# A minibinder against a DUF3168 domain-containing protein

The starting design is a 72-residue minibinder that rests its second and fourth helices on a DUF3168 domain-containing protein from Xanthomonadaceae. All structures and effects on binding described here are computed, not measured.

Target sequence: MGGAPMNSPRATLLSSVEAVLTQITTAAGYLTDVGRTFTREPAPVLGETTDACITVIWTRQERATIAALTHTHRLTTFQVIAKVPVSFSDAQARLDAITTDIETAMNAKQAQFPVGFHCPQYQTAEPLIPPQHTVGWIGVCLTYISHIPIHHPAPSSTEHQP

Starting design: SPEAERSLETLRQYAEEARKRGEDPEAVSFLRDYLDKAPDETILKMGEFYEKNKNDPKFSPATLLEFSEKIQ

The two are predicted to dock like this:
């Protein structure tokens, strides 16, 4: 029985994306193990022993573009961000493999998103350029959108307050 | 439940026909995704609504989505 307070729909969306991204491992048939490096930190720092990092953040909510849903849903934009150190001689190839794995995972796991949450729709993939040339990473930013509820549907049987 | 499975098949066929017509692509994409995940009780209610309204010339994927939001 789940007794924790409900997360917001935005938090639920990001947790669902996390569940997809953390499955990205070579043992599962992907090109990379980037899923093992997942973090919720918005500006993760690559350490000396870290060969990649990946995170997710929502960046915008706006009026639903599906007319039937304007009172119940918002169009939510989120970004999956991955970084690799520039010190690797094959850093661009590593980043491309990570990008490929994100695209594969997000397409393959559409049913993992909760009822009433539209499976994320791919928008763009763009290079992420560090703000200063002395920063030692290169990255990619993949942008997705999803219509998600304004409010969680009530759980069928429970408000878990003692 | 056999009743819910029959309703789901009917609703999926309707959504596929709408997809092929190019009718309201965002709404149809949402509807198809919703049908794959909705519980049997919701599917049964949507199927009943569809059968009552399918011959209304104003019936559309948006009409079905509006109904599904009302019954949540």
């Amino acid at each position: 029985m789940g007794g924790a307070p409900m997360n917001s729909p935005r938090a639920t969306l990001l947790s669902s994306v996390e569940a997809v991204l953390t499955q990205i491992t070579t043992a599962a048939g992907y090109l990379t193990d980037v899923g093992r490096t997942f973090t919720r930190e918005p500006a993760p720092v690559l350490g000396e022993t870290t060969d990649a990092c990946i995170t997710v953040i929502w960046t915008r909510q706006e009026r639903a573009t599906i007319a039937a849903l304007t009172h119940t849903h918002r169009l939510t934009t989120f970004q999956v961000i991955a970084k690799v150190p520039v010190s690797f001689s094959d850093a661009q190839a590593r980043l491309d493999a990570i990008t490929t794995d994100i695209e594969t995972a997000m397409n393959a796991k559409q049913a993992q998103f909760p009822v009433g949450f539209h499976c994320p729709q791919y928008q763009t993939a763009e290079p992420l350029i560090p703000p200063q040339h002395t920063v030692g990473w290169i990255g990619v930013c993949l942008t997705y959108i999803s219509h998600i509820p304004i409010h969680h549907p009530a759980p069928s049987s429970t408000e878990h307050q003692p | 439940s056999p009743e819910a499975e029959r309703s789901l098949e009917t609703l999926r066929q309707y959504a596929e026909e709408a997809r092929k017509r190019g009718e309201d692509p965002e709404a149809v994409s949402f509807l198809r995704d919703y049908l794959d995940k909705a519980p049997d009780e919701t599917i049964l209610k949507m199927g009943e609504f569809y059968e009552k309204n399918k011959n209304d010339p104003k019936f559309s994927p948006a009409t079905l989505l509006e109904f599904s939001e009302k019954i949540q």

On binder helix 2, Phe30 nestles among the target's Ile66, Leu69, His73, His118 and His147, while Glu26 hydrogen-bonds to target Thr65. The binder's Ser29, Asp33, Tyr34 and Lys37 line the target loop from Phe113 to Cys119. Helix 4 meets the target's Ala68, Leu69 and Thr72.

## Helix 2 and the target's loops

Round 1 changes binder Glu5 to Lys, Ala27 to Val and Leu35 to Ile. Of the old residues, Ala27 grazes target Ile66 and the others make no lasting contact. The set is predicted to be harmful. Val27 leans on Ile66 while binder Phe30 loses it, so one contact may be displacing another.

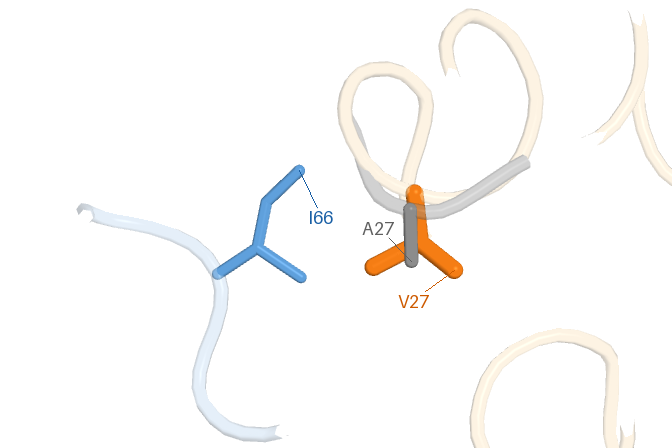
Ala27 to Val beside target Ile66, with the old side chain gray, the new one orange and the target blue. Throughout, dashed lines are the polar contacts of just the one model drawn; the text follows the consensus of the predictions, so the two can differ.

Round 2 swaps Phe30 to Tyr, Asp33 to Ser and Tyr34 to Lys, altering the central ring and the residues lying on target His118 and Cys119 (Asp33) and Val115 and Gly116 (Tyr34). Together they are predicted to be very harmful. No reliable pose emerges, possibly because the loop loses packing partners.

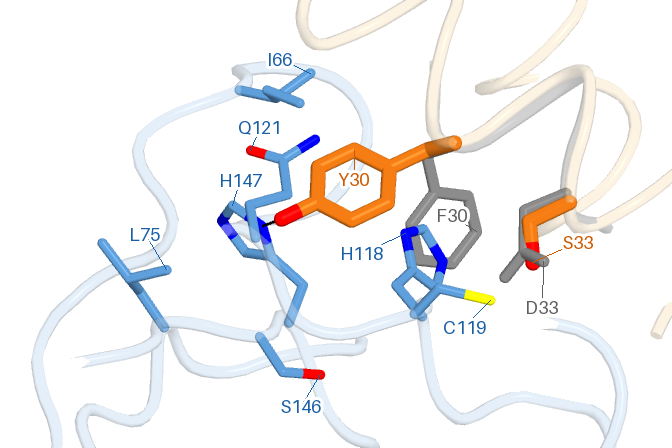
Phe30 to Tyr and Asp33 to Ser, with target Ile66, His118, Cys119 and His147.

## Both helices around the central ring

Binder Ala62 just brushes target Ala68, and round 3 changes it to Phe. This is predicted to be very harmful. The binder cannot be placed with confidence, which suggests that a large ring does not fit here.

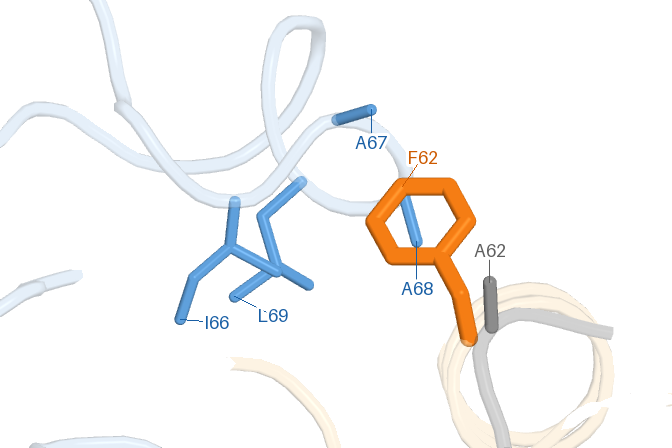
Ala62 to Phe, overlaid on the earlier pose beside target Ile66 to Leu69.

Round 4 tries Lys37 to Ile. The lysine hydrogen-bonds to the target backbone at Phe113, Pro114 and Phe117, and lies against Pro114 and Val115. The prediction is strongly harmful, with no dependable pose. Isoleucine has neither the reach nor the amine that the loop's carbonyls probably need.

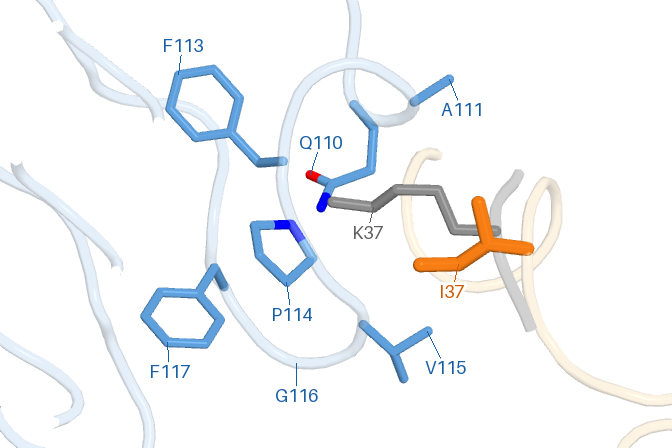
Lys37 to Ile at the target loop from Phe113 to Phe117.

In round 5, binder Leu65, which skims target Ile66 and Ala68, becomes Met. The swap is predicted to be very harmful and leaves the pose uncertain. Such light contacts do not explain so large an effect.

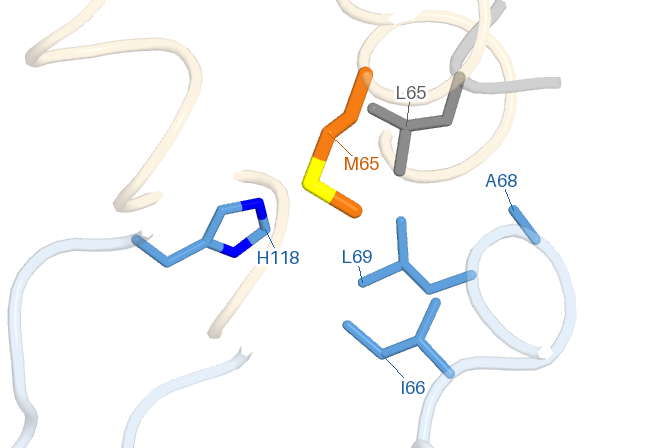
Leu65 to Met near target Ile66, Ala68 and Leu69.

Round 6 combines Asp33 to Asn, Lys37 to Arg and Glu69 to Asp. The first two positions hold the target's Phe113 to Cys119 loop, and Glu69 rests on target Leu69 and Thr72. Though conservative, the swaps are predicted to be very harmful, and no convincing pose remains. Arginine's broad tip may not fit where lysine's does, but its effect is not isolated.

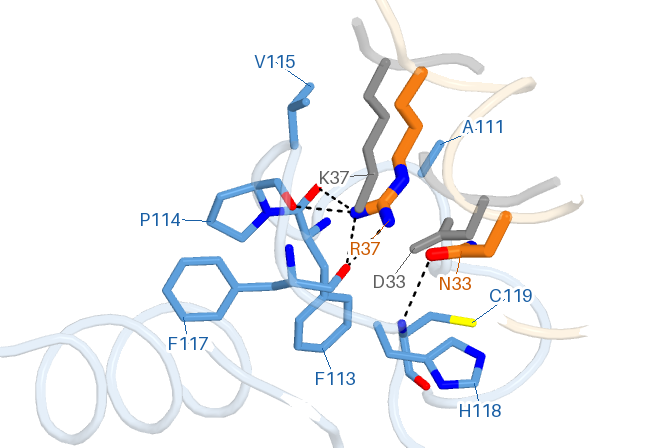
Lys37 to Arg and Asp33 to Asn, with target Phe113, Pro114, His118 and Cys119.

## The binder's C-terminal end

Round 7 changes only Glu69, the neighbor of target Leu69 and Thr72, to Gln. It is predicted to be harmless but no gain, and is not kept. Gln69 lies against target His73 instead, so the negative charge appears dispensable.

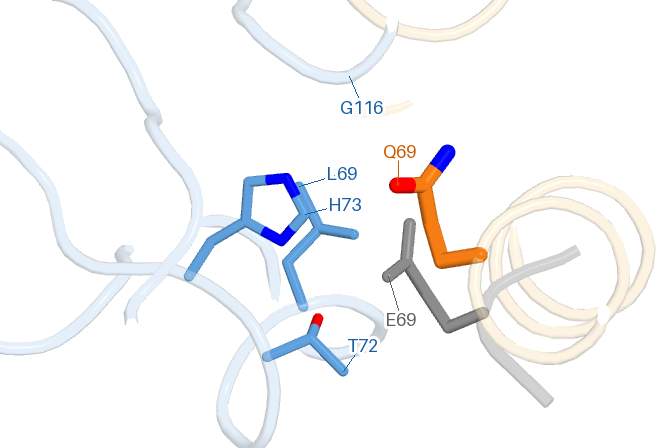
Glu69 to Gln near target Leu69, Thr72 and His73.

The binder's terminal Gln72 has no stable partner on the target, and round 8 makes it Leu. The predicted effect is neutral, so the start remains the running best. Leu72 reaches target Val115, but a contact from a presumably mobile chain end may be worth little.

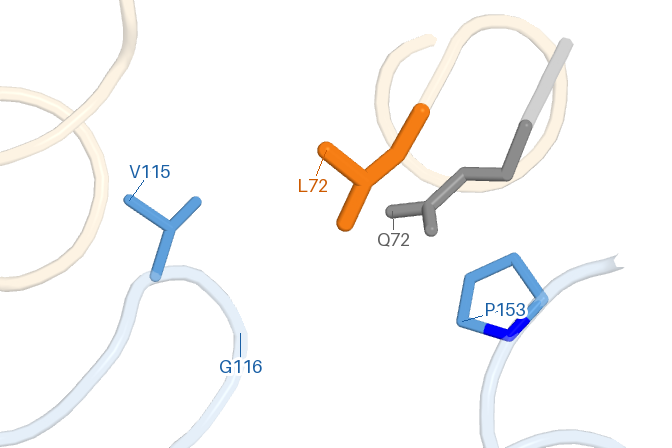
Gln72 to Leu with target Val115, Gly116 and Pro153.

## The patch around target Ile66 and His73

Round 9 takes Ala27 to Val alone, where the alanine lightly touches target Ile66. This is predicted to be harmful. As in round 1, Val27 gains Ile66, Phe30 loses it, and Lys37 lets go of target Pro114. The extra bulk probably nudges helix 2 out of place.

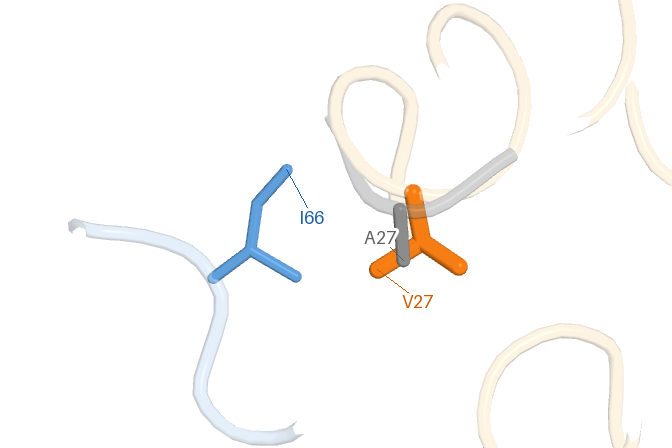
Ala27 to Val against target Ile66.

Round 10 isolates Phe30 to Tyr, amid the target's Ile66, Leu69, His73, His118 and His147. The swap is predicted to be helpful and gives a new running best. The ring retains most of its packing and adds a hydrogen bond to target His73, a likely source of the gain. Round 2's loss therefore probably involves the accompanying swaps.

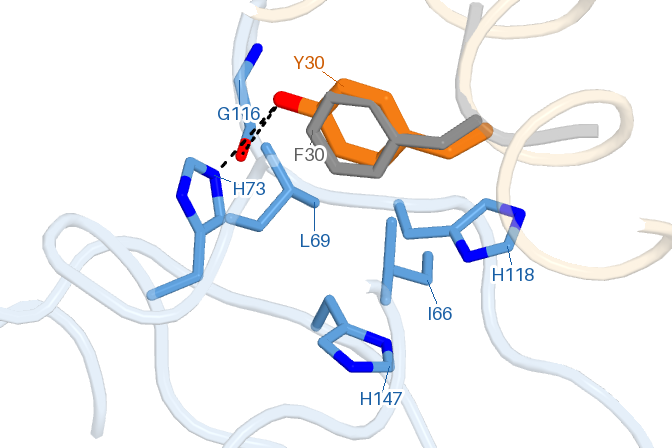
Phe30 to Tyr among target Ile66, Leu69, His73, Gly116 and His118.

## Facing target Ala68 and the His118 loop

Round 11 brings Ala62 to Asn, Ser68 to Ala and Glu69 to Asp. Beforehand, Ala62 grazes target Ala68, Ser68 has no steady contact, and Glu69 touches target Leu69 and hydrogen-bonds to Thr72. Predicted to be helpful, all three join Tyr30 in the running best. Asn62 hydrogen-bonds to the backbone of target Ala68, and Asp69 keeps the Thr72 bond. The added bond may anchor helix 4, though no single swap can be credited.

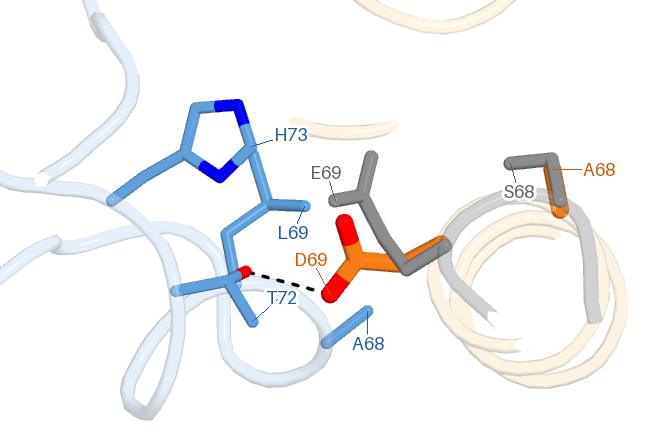
Glu69 to Asp and Ser68 to Ala, with target Ala68, Leu69, Thr72 and His73.

Binder Ser29 hydrogen-bonds to target His118, and round 12 turns it into Pro. The change is predicted to be very harmful. That bond disappears and the binder shifts: Pro29 only brushes target Gln121, and Glu26 leaves target Thr65 and Ile66. Proline, lacking a backbone NH, probably distorts the helix.

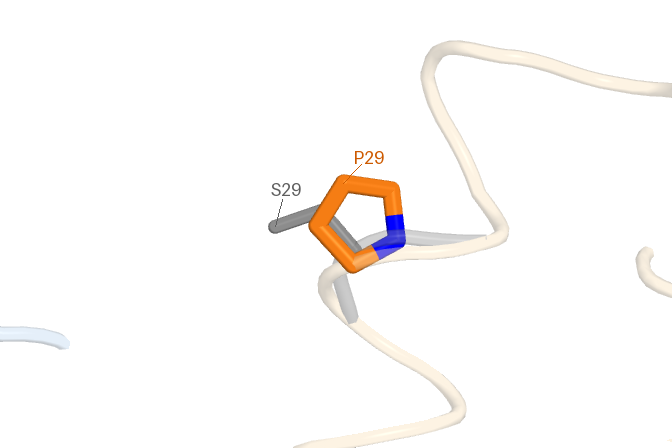
Ser29 to Pro, with the old binder overlaid on the new pose.

Round 13 swaps Asn62, which bonds to the backbone of target Ala68, to Phe. A strongly harmful effect is predicted, with no trustworthy pose. Phenylalanine cannot make that bond, and round 3 suggests that its bulk is also a problem.

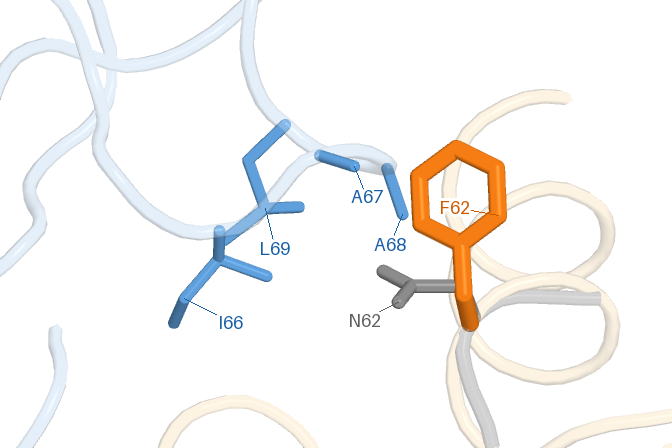
Asn62 to Phe, overlaid on the earlier pose beside target Ile66 to Leu69.

Round 14 makes Tyr30 to Lys, Tyr34 to Phe and Leu65 to Ala. Tyr30 fills the central patch and bonds to target His73 and Gly116, Tyr34 covers target Val115, and Leu65 skims target Ile66 and Ala68. The trio is predicted to be very harmful, leaving no clear placement. Losing the central ring is a plausible cause, though the other swaps may contribute.

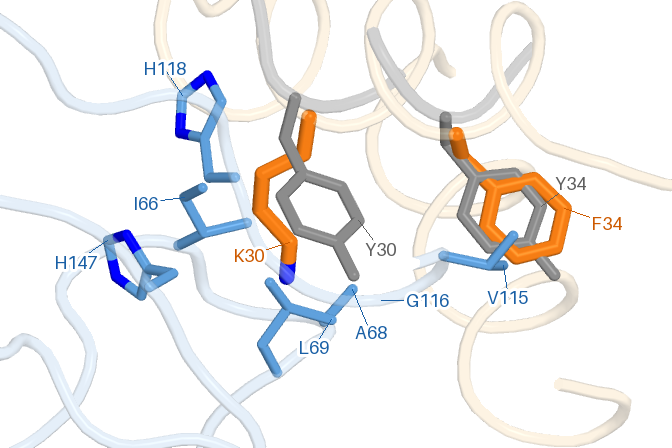
Tyr30 to Lys and Tyr34 to Phe, overlaid on the earlier pose with target Ile66, Val115, Gly116 and His118.

In round 15, Asn62 to Leu again replaces the partner of target Ala68. This is predicted to be very harmful, and the pose becomes unreliable. Leucine resembles asparagine in shape but is bulkier and nonpolar, so it may crowd the target backbone without bonding to it.

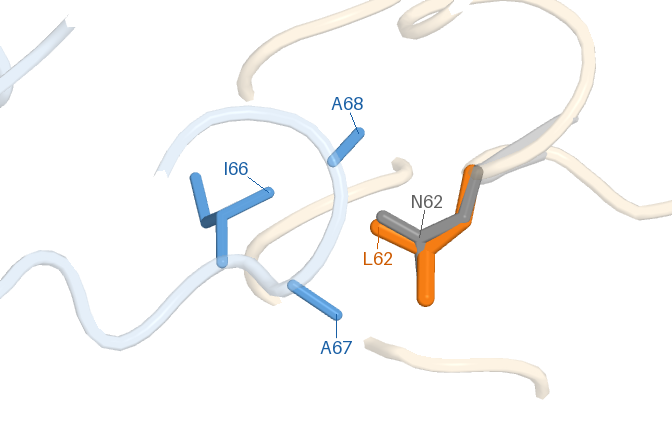
Asn62 to Leu, overlaid on the earlier pose beside target Ile66, Ala67 and Ala68.

Round 16 changes Lys37 to Glu, at the backbone bonds to target Phe113, Pro114 and Phe117. Reversing the charge is predicted to be very harmful, with no credible pose. A carboxylate cannot donate hydrogen bonds to carbonyls, so it probably shares isoleucine's shortcoming.

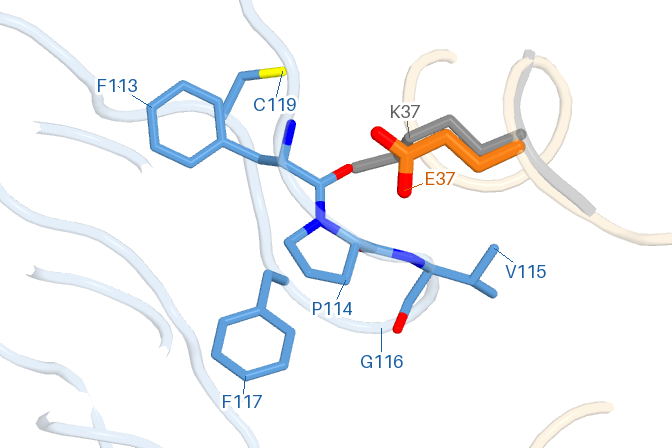
Lys37 to Glu, overlaid on the earlier pose at target Phe113 to Phe117.

Round 17 tries Leu65 to Ile, where leucine scarcely reaches target Ile66 and Ala68. The swap is predicted to be helpful and enters the running best. Ile65 settles against target Ala68 and Leu69. Branching near the backbone seems to suit this surface better than leucine's shape or methionine's long, flexible chain.

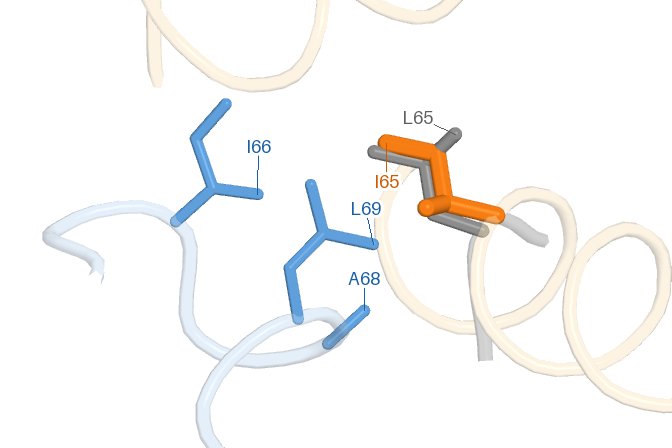
Leu65 to Ile with target Ile66, Ala68 and Leu69.

Round 18 returns the binder's Tyr30 to Phe, Asn62 to Ala and Ala68 to Ser. Tyr30 bonds to target His73, Gly116 and His118, Asn62 bonds to target Ala68, and binder Ala68 has no regular partner. The reversal is predicted to be very harmful. Those hydrogen bonds vanish and Lys37 loses packing on target Pro114 and Val115, suggesting that the polar contacts help seat the whole binder.

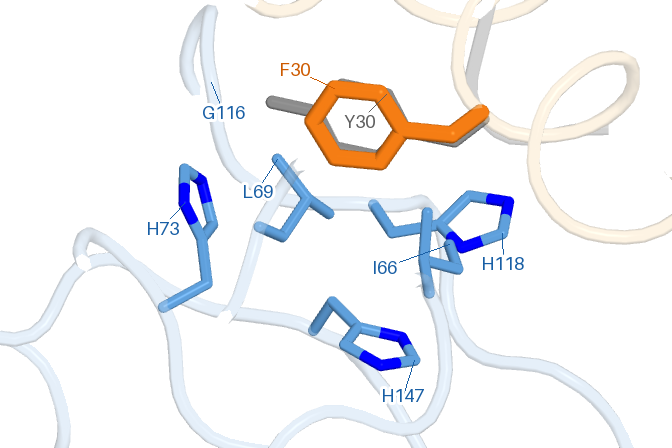
Tyr30 to Phe among target Leu69, His73, Gly116, His118 and His147.

## The whole interface

The best design comes from round 17 and is predicted to bind far better than the start. It carries Phe30 to Tyr, Ala62 to Asn, Leu65 to Ile, Ser68 to Ala and Glu69 to Asp.

Final design: SPEAERSLETLRQYAEEARKRGEDPEAVSYLRDYLDKAPDETILKMGEFYEKNKNDPKFSPNTLIEFADKIQ

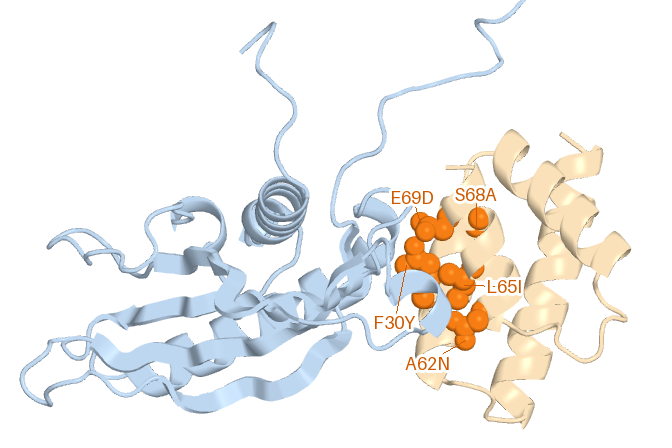
The final complex, with the target pale blue, the binder pale orange and the changed side chains as orange spheres.

On binder helix 2, the predictions favor tyrosine at 30, which both packs and hydrogen-bonds, and lysine at 37 to grip the target loop's backbone, supported by Glu26, Ser29, Asp33 and Tyr34. On helix 4, they favor a compact polar residue such as Asn at 62 and isoleucine at 65, while positions 69 and 72 are more forgiving. They argue against added bulk at 27, proline at 29, large hydrophobic residues at 62, methionine at 65, and replacing Lys37.